# Mutating a nanobody against a stem rust HPt protein

The target was an HPt domain-containing protein from Puccinia graminis f. sp. tritici: MSSGIINSLIIAEIAQHGYDHLESVIRSYLSRSIPTIRELERLVETSEYERLAEEANFLKRIAASMGVTRVHVLSTSIAIQSKSNPLRHEHLQLVQQIRLLQRQNSRAEEELLHILSSRRRR

The starting binder was a 121-residue nanobody: EVQLVESGGGLVQAGGSLRLSCAASGRTFGIDEMGWFRQAPGKERTFVARINWSDGSTYYADSVKGRFTISRDNAKNTVYLQMNSLKPEDTAIYYCAAFVRISKNRRRLYWGQGTQVTVSS

Predicted complex (target, then binder):
């Protein structure tokens, strides 16, 4: 998918409600997404797949609302795979997907913070 | 400036289909992305679908993926939303949106006036 990291239409729609609102929504996303991904890393290491699916679904919902496109896609895939009682091959795929998810969310953080700095009032 | 005009809304039975169109006019050479949002009565406007104007890549909200298809005709500056397997939950005013480059570092979001879609059970 060449849809990018951020859905620009969603960000623009949020931004129409003002900078303070955009900042609040972005910071809320980051404050929830970063610890959630850390928890996914822990849960995959302990093979707690039911809880892994729950946390991945939470991340999926907040990423969709913020327009964090690649995090949304990856968290959806992780949630689905976690519910299928993963075998050894699927477990290794989950570990790799969670590592990619962390990198994509870090890139999203950089872009979201850049959007805030570039849109700062006046 | 850019003007957006939606068409194709109406009343349809659950399970039915509709096709929405949105024609852009005015300073359309800077269109980067076009898409659709919808607003149900008493609710906030939510994202439905987006298409990148240059490469045609698409992105959908989870609630419509697999049922709705966004497409474009660059020559006509028109975006389409094919809506299949419609549900009562799809009932909303559908708004066309365009994200348009207005200068080298500035983009602006434009909206149509909306078209009503009503899905009866």
């Amino acid at each position: 998918m060449s849809s990018g990291i951020i859905n620009s239409l969603i960000i623009a729609e949020i931004a129409q409600h003002g900078y303070d609102h955009l900042e609040s929504v972005i910071r809320s996303y980051l404050s929830r997404s970063i610890p959630t991904i850390r928890e996914l890393e822990r849960l995959v290491e302990t093979s707690e797949y039911e809880r892994l699916a729950e946390e991945a679904n939470f991340l999926k919902r907040i990423a969709a609302s913020m327009g964090v496109t690649r995090v949304h896609v990856l968290s959806t895939s992780i949630a689905i795979q976690s519910k299928s009682n993963p075998l050894r091959h699927e477990h290794l795929q989950l570990v790799q997907q969670i590592r990619l998810l962390q990198r994509q969310n870090s890139r999203a953080e950089e872009e979201l913070l850049h959007i805030l700095s570039s849109r700062r009032r006046r | 400036e850019v003007q957006l005009v939606e068409s194709g809304g109406g009343l349809v039975q659950a399970g039915g289909s509709l096709r929405l169109s949105c024609a852009a006019s005015g300073r359309t050479f800077g269109i980067d992305e076009m898409g659709w949002f919808r607003q149900a009565p008493g609710k906030e406007r939510t994202f439905v679908a987006r298409i990148n104007w240059s490469d045609g890549s698409t992105y959908y909200a989870d609630s419509v993926k697999g049922r709705f298809t966004i497409s474009r005709d660059n020559a006509k500056n028109t975006v389409y939303l094919q809506m299949n397997s419609l549900k009562p939950e799809d009932t909303a005013i559908y708004y066309c949106a365009a994200f348009v480059r207005i200068s080298k570092n500035r983009r602006r979001l434009y909206w149509g006036q909306g078209t009503q879609v009503t899905v009866s059970s």

Numbering runs sequentially along each chain, not by an antibody scheme. The target site comprised Asn7, the helical stretch from Ser8 to Gln16, and Thr69 and His72 on another helix. The nanobody met it with all three CDR loops and several framework residues, including Phe37, Phe47 and Trp111. Every structure and outcome here came from computation rather than measurement.

## 1. Leu109 to His

Leu109, in the binder's CDR3, rested against target Ala12 and Glu13. The binder bearing His109 was predicted to underperform the parent, here the starting design, by a wide margin. It could not be placed reliably on the target, perhaps because a polar ring substituted poorly for leucine's hydrophobic branch.

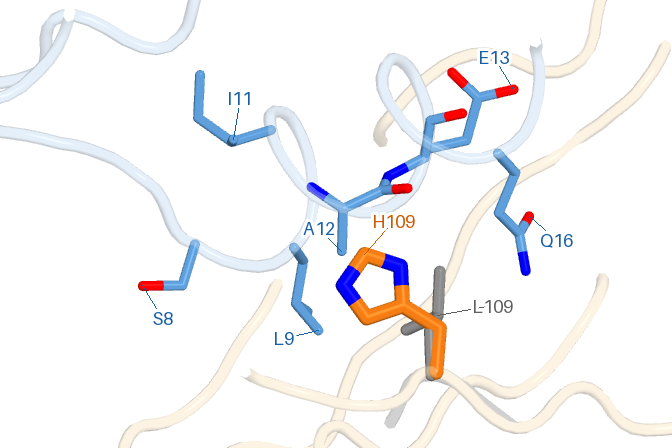
Leu109 to His on the parent's pose, with the old side chain gray, the new one orange and target residues, including Ala12 and Glu13, blue. Each close-up shows one of several predicted models, with close polar atoms joined by dashes; a bond that most other predictions lack is treated as absent in the text.

## 2. Ser57 to Arg

Ser57, in CDR2, had no consistent target contact. The arginine mutant's computed standing was below the parent's. Arg57 grazed target Ser2, Ser3 and Gly4, and binder Glu33 gained a hydrogen bond to target Ser8. The cost may have been indirect: binder Tyr59 lost target Asn7, and binder Arg106 approached the like-charged target Arg122.

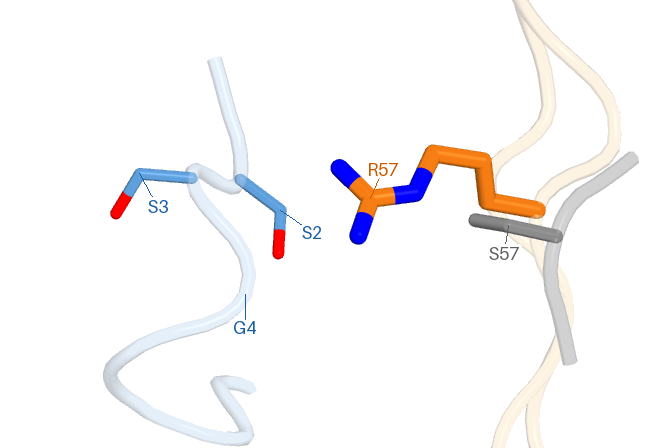
Ser57 to Arg beside target Ser2, Ser3 and Gly4.

## 3. Phe99 to Leu and Arg101 to Lys

In CDR3, Phe99 touched target Ser8 and Ala12, while Arg101 had no regular partner. Given both mutations, the mutant was expected to surpass the parent in binding, and it became the new parent. Leu99 kept only Ser8, Lys101 stayed unengaged, and binder Leu109 gained target Gln16. A smaller residue at 99 may have let the loop settle, though neither mutation was tested alone.

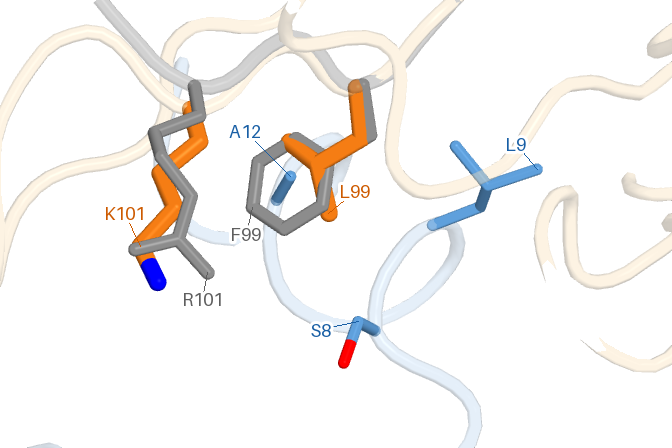
Phe99 to Leu and Arg101 to Lys, with target Ser8, Leu9 and Ala12.

## 4. Leu109 to Ile

Binder Leu109 now spanned target Ala12, Glu13 and Gln16. Isoleucine seemed to hurt predicted binding. It retained only Ala12, and binder Tyr59 lost target Asn7. Isoleucine is similarly hydrophobic but branches nearer the backbone, so shape probably mattered too.

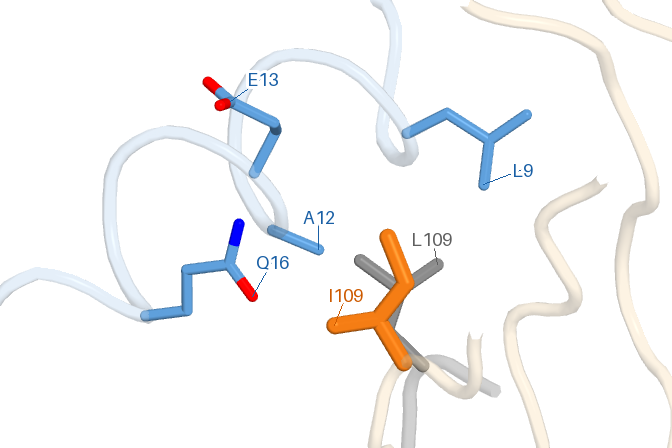
Leu109 to Ile, with target Ala12, Glu13 and Gln16.

## 5. Arg50 to Thr

Arg50, in CDR2, lay against target Leu9. There was reason to expect stronger binding with threonine, which was carried forward. Thr50 only brushed target Asn7 and Leu9. Binder Glu33 gained a hydrogen bond to Asn7 and binder Tyr59 reached target Ile10, although Tyr59 and Phe47 both lost Asn7. Removing a long, charged side chain beside a leucine plausibly let its neighbors fit better.

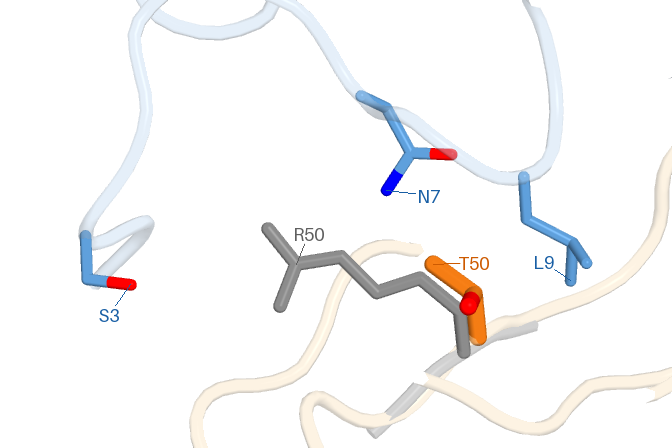
Arg50 to Thr near target Asn7 and Leu9.

## 6. Asp32 to Val

Asp32, in CDR1, made no lasting target contact. The binder bearing Val32 was predicted to perform like the parent and was not kept. Valine found no partner either, suggesting this position lay outside the interface.

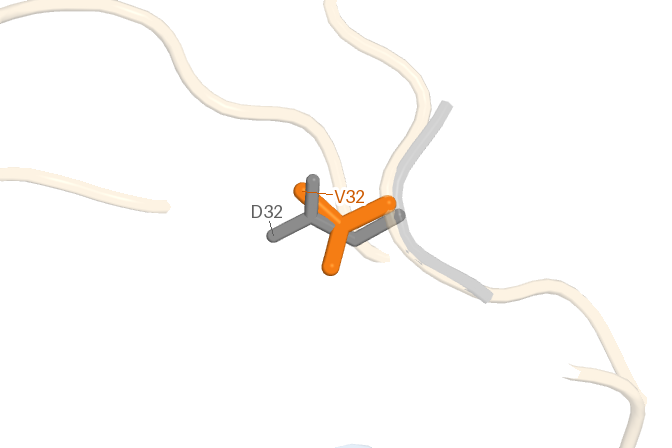
Asp32 to Val, with no target residue close enough to draw.

## 7. Gly35 to Asp

Gly35, in CDR1, sat just within reach of target Leu9. Aspartate put the mutant far below the parent in the predictions. No dependable binding pose emerged. A likely reason was that it forced both bulk and charge into the space beside a hydrophobic side chain.

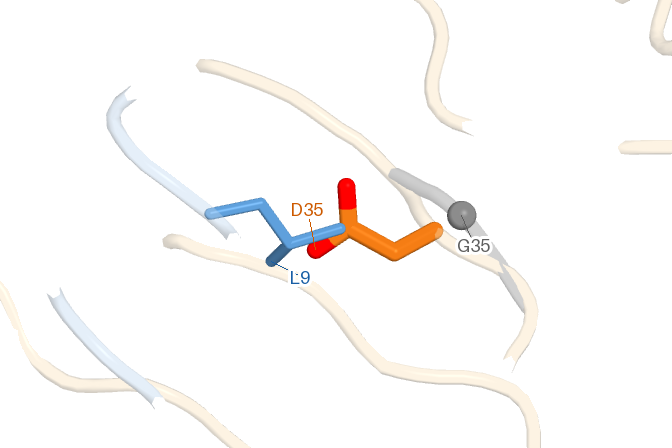
Gly35 to Asp on the parent's pose, beside target Leu9.

## 8. Ser57 to Ala

Binder Ser57 now skimmed target Ser3. Given alanine, the mutant was expected to roughly equal the parent in binding, so serine stayed. Ala57 made only glancing contact with target Ser2 and Ser3, and the hydroxyl appeared dispensable.

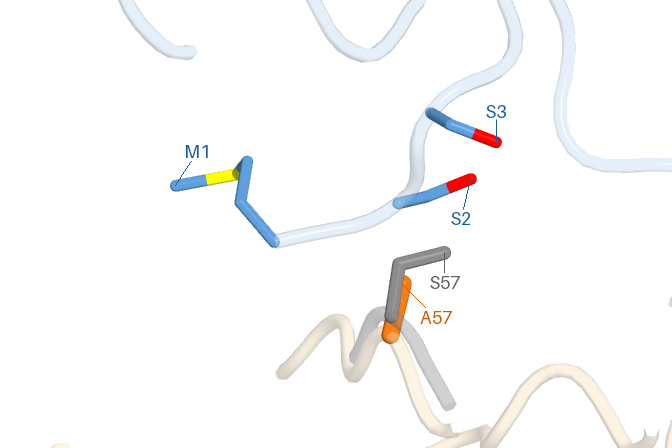
Ser57 to Ala near target Met1, Ser2 and Ser3.

## 9. Ser57 to Arg on the Thr50 parent

Arginine again replaced binder Ser57, which lightly touched target Ser3. This time it seemed not to matter for modelled binding, and the parent stayed. Arg57 grazed target Ser3 and Gly4 without the shifts seen elsewhere in mutant 2, so the earlier penalty probably depended on the surrounding sequence.

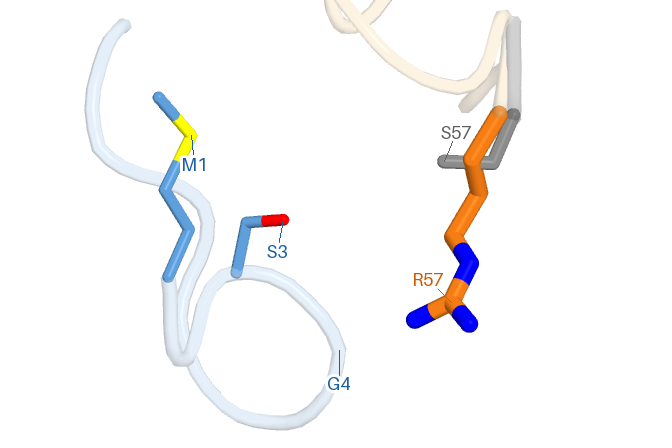
Ser57 to Arg near target Met1, Ser3 and Gly4.

## 10. Thr50 to Ser

Binder Thr50 had faint contact with target Asn7 and Leu9. There was reason to expect that serine strengthened binding, and this mutant became the parent. Ser50 hydrogen-bonded to Asn7, and binder Tyr59 regained its contact with that residue. Dropping threonine's methyl group may have freed the hydroxyl to face the asparagine.

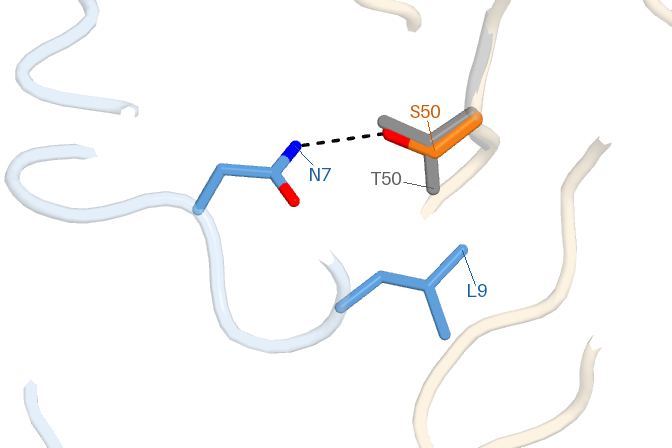
Thr50 to Ser, with target Asn7 and Leu9.

## 11. Gly35 to Ala and Tyr59 to Leu

Binder Gly35 bordered target Leu9, while Tyr59, in CDR2, covered target Asn7, Ile10, Thr69 and His72, hydrogen-bonding to the last. The binder bearing both mutations was predicted to underperform the parent badly. It adopted a different pose, with Ala35 disengaged and Leu59 against target Arg70, Leu74, Leu100 and Gln104. Crowding at 35, loss of the ring at 59, or both could have dislodged it.

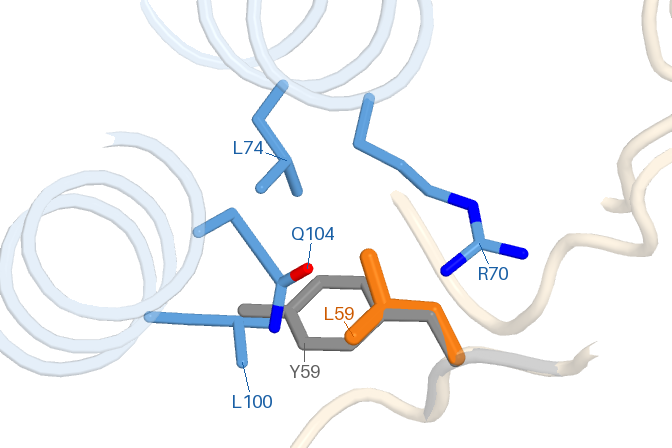
Tyr59 to Leu, with the parent laid onto the mutant's pose near target Arg70, Leu74, Leu100 and Gln104.

## 12. Leu99 to Phe and Leu109 to Asn

Binder Leu99 touched target Ser8, and Leu109 met target Ala12 and Glu13. The pair's computed standing was far beneath the parent's, and no trustworthy pose was found. Since the starting design had docked with Phe99, polar Asn109 was the likelier cause, though it was not isolated.

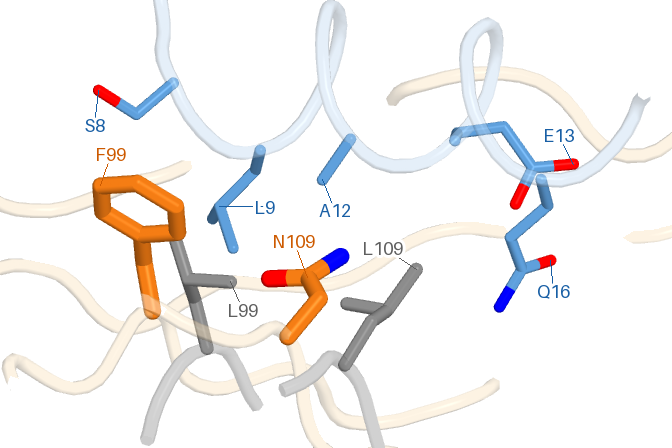
Leu99 to Phe and Leu109 to Asn, with target Ser8, Ala12 and Glu13.

## 13. Ser50 to Arg and Leu99 to Asn

Binder Ser50 hydrogen-bonded to target Asn7, and Leu99 leaned on target Ser8. Given both mutations, the mutant was expected to fall far short of the parent in binding. Arg50 traded that bond for contact with target Leu9, while Asn99 merely brushed the helix. Binder Glu33 lost its bond to Asn7, and binder Tyr59 and Leu109 lost target Ile10 and Glu13, respectively. This partly reversed mutant 5, implicating arginine, but asparagine may have contributed.

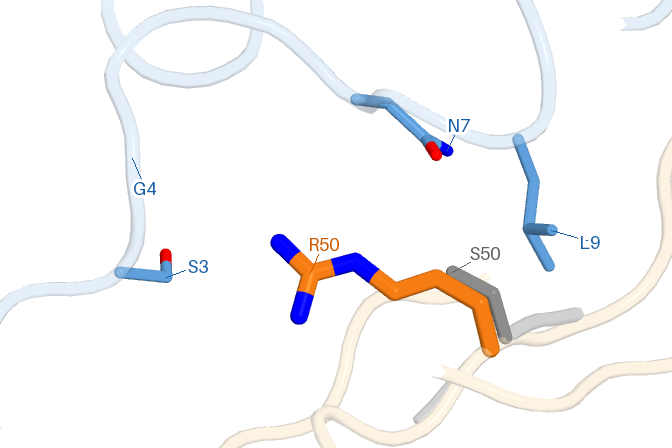
Ser50 to Arg near target Asn7 and Leu9.

## 14. Tyr59 to Phe

Binder Tyr59 lay across target Asn7, Ile10, Thr69 and His72, with a hydrogen bond to the histidine. There was reason to expect weaker binding with phenylalanine. The ring kept Ile10, Thr69 and His72 but lost Asn7 and the hydrogen bond, suggesting that the hydroxyl helped anchor it.

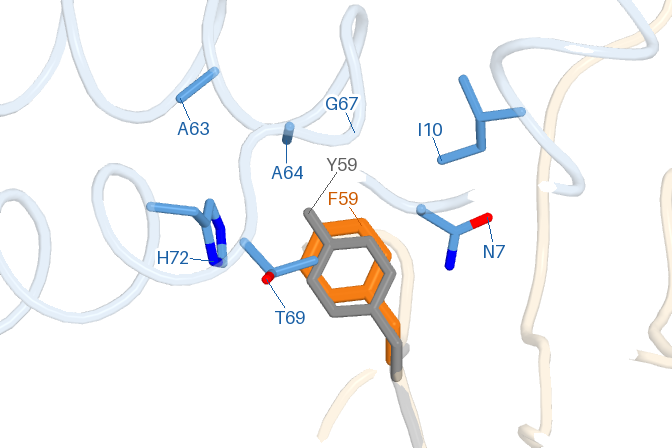
Tyr59 to Phe among target Asn7, Ile10, Thr69 and His72.

## 15. Leu109 to Glu

Binder Leu109 sat against target Ala12 and Glu13. The binder bearing Glu109 was predicted to fare far worse than the parent. It had no reliable pose, plausibly because glutamate gave up hydrophobic packing and brought a negative charge next to Glu13.

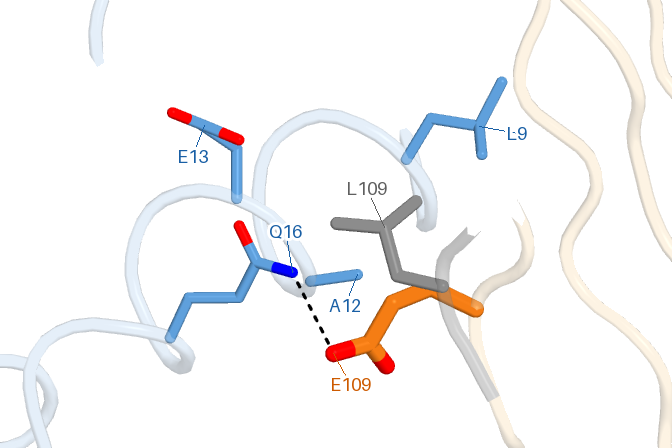
Leu109 to Glu, with target Ala12, Glu13 and Gln16.

## 16. Glu33 to Ile and Leu99 to Tyr

Glu33, in CDR1, hydrogen-bonded to target Asn7 and touched target Leu9, while binder Leu99 met target Ser8. In computed standing, the double mutant roughly matched the parent and was not kept. Ile33 retained Leu9 but lost the bond. Tyr99 kept Ser8, added target Ala12 and hydrogen-bonded to target Arg119. Gains may have offset losses, or both mutations may have been neutral.

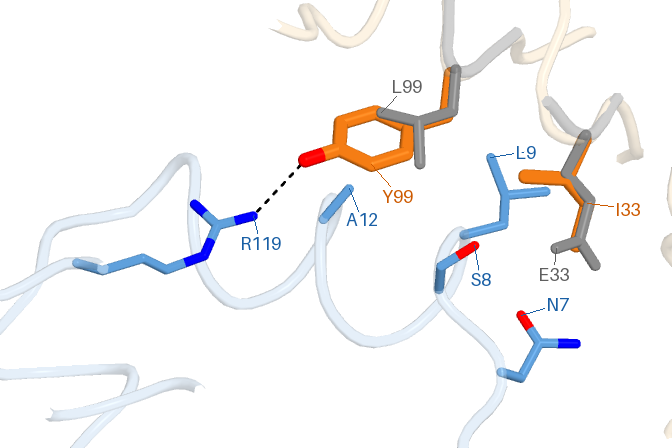
Glu33 to Ile and Leu99 to Tyr, with target Asn7, Ser8, Leu9, Ala12 and Arg119.

## What this target wants

Mutant 10, carrying Ser50, Leu99 and Lys101, was the best design and was predicted to bind far better than the start.

Its sequence was: EVQLVESGGGLVQAGGSLRLSCAASGRTFGIDEMGWFRQAPGKERTFVASINWSDGSTYYADSVKGRFTISRDNAKNTVYLQMNSLKPEDTAIYYCAALVKISKNRRRLYWGQGTQVTVSS

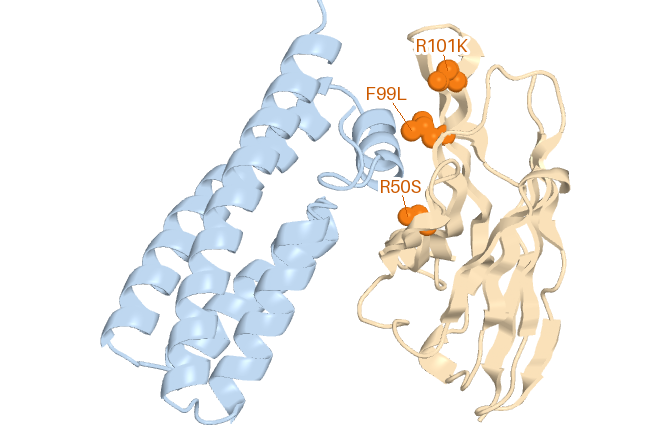
The final complex, with the target pale blue, the binder pale orange and side chains that differ from the start as orange spheres.

The predictions favored leucine at binder position 109, against target Ala12 and Glu13, and tyrosine at 59, offering a ring for packing and a hydrogen bond to target His72. They also favored small binder residues around target Asn7 and Leu9: a hydrogen-bonding serine at 50 and glycine at 35. Position 99 accommodated leucine or an aromatic ring, while changes at 32 and 57 offered no gain.

Framework residues, never mutated, completed the modelled interface. Binder Phe37, Phe47 and Trp111 lined the target helix, Arg45 formed a salt bridge with target Glu13, and Asp62 hydrogen-bonded to target His72.

The predictions argued against polar, charged or beta-branched replacements at 109, aspartate at 35, arginine at 50, and removing the hydroxyl at 59.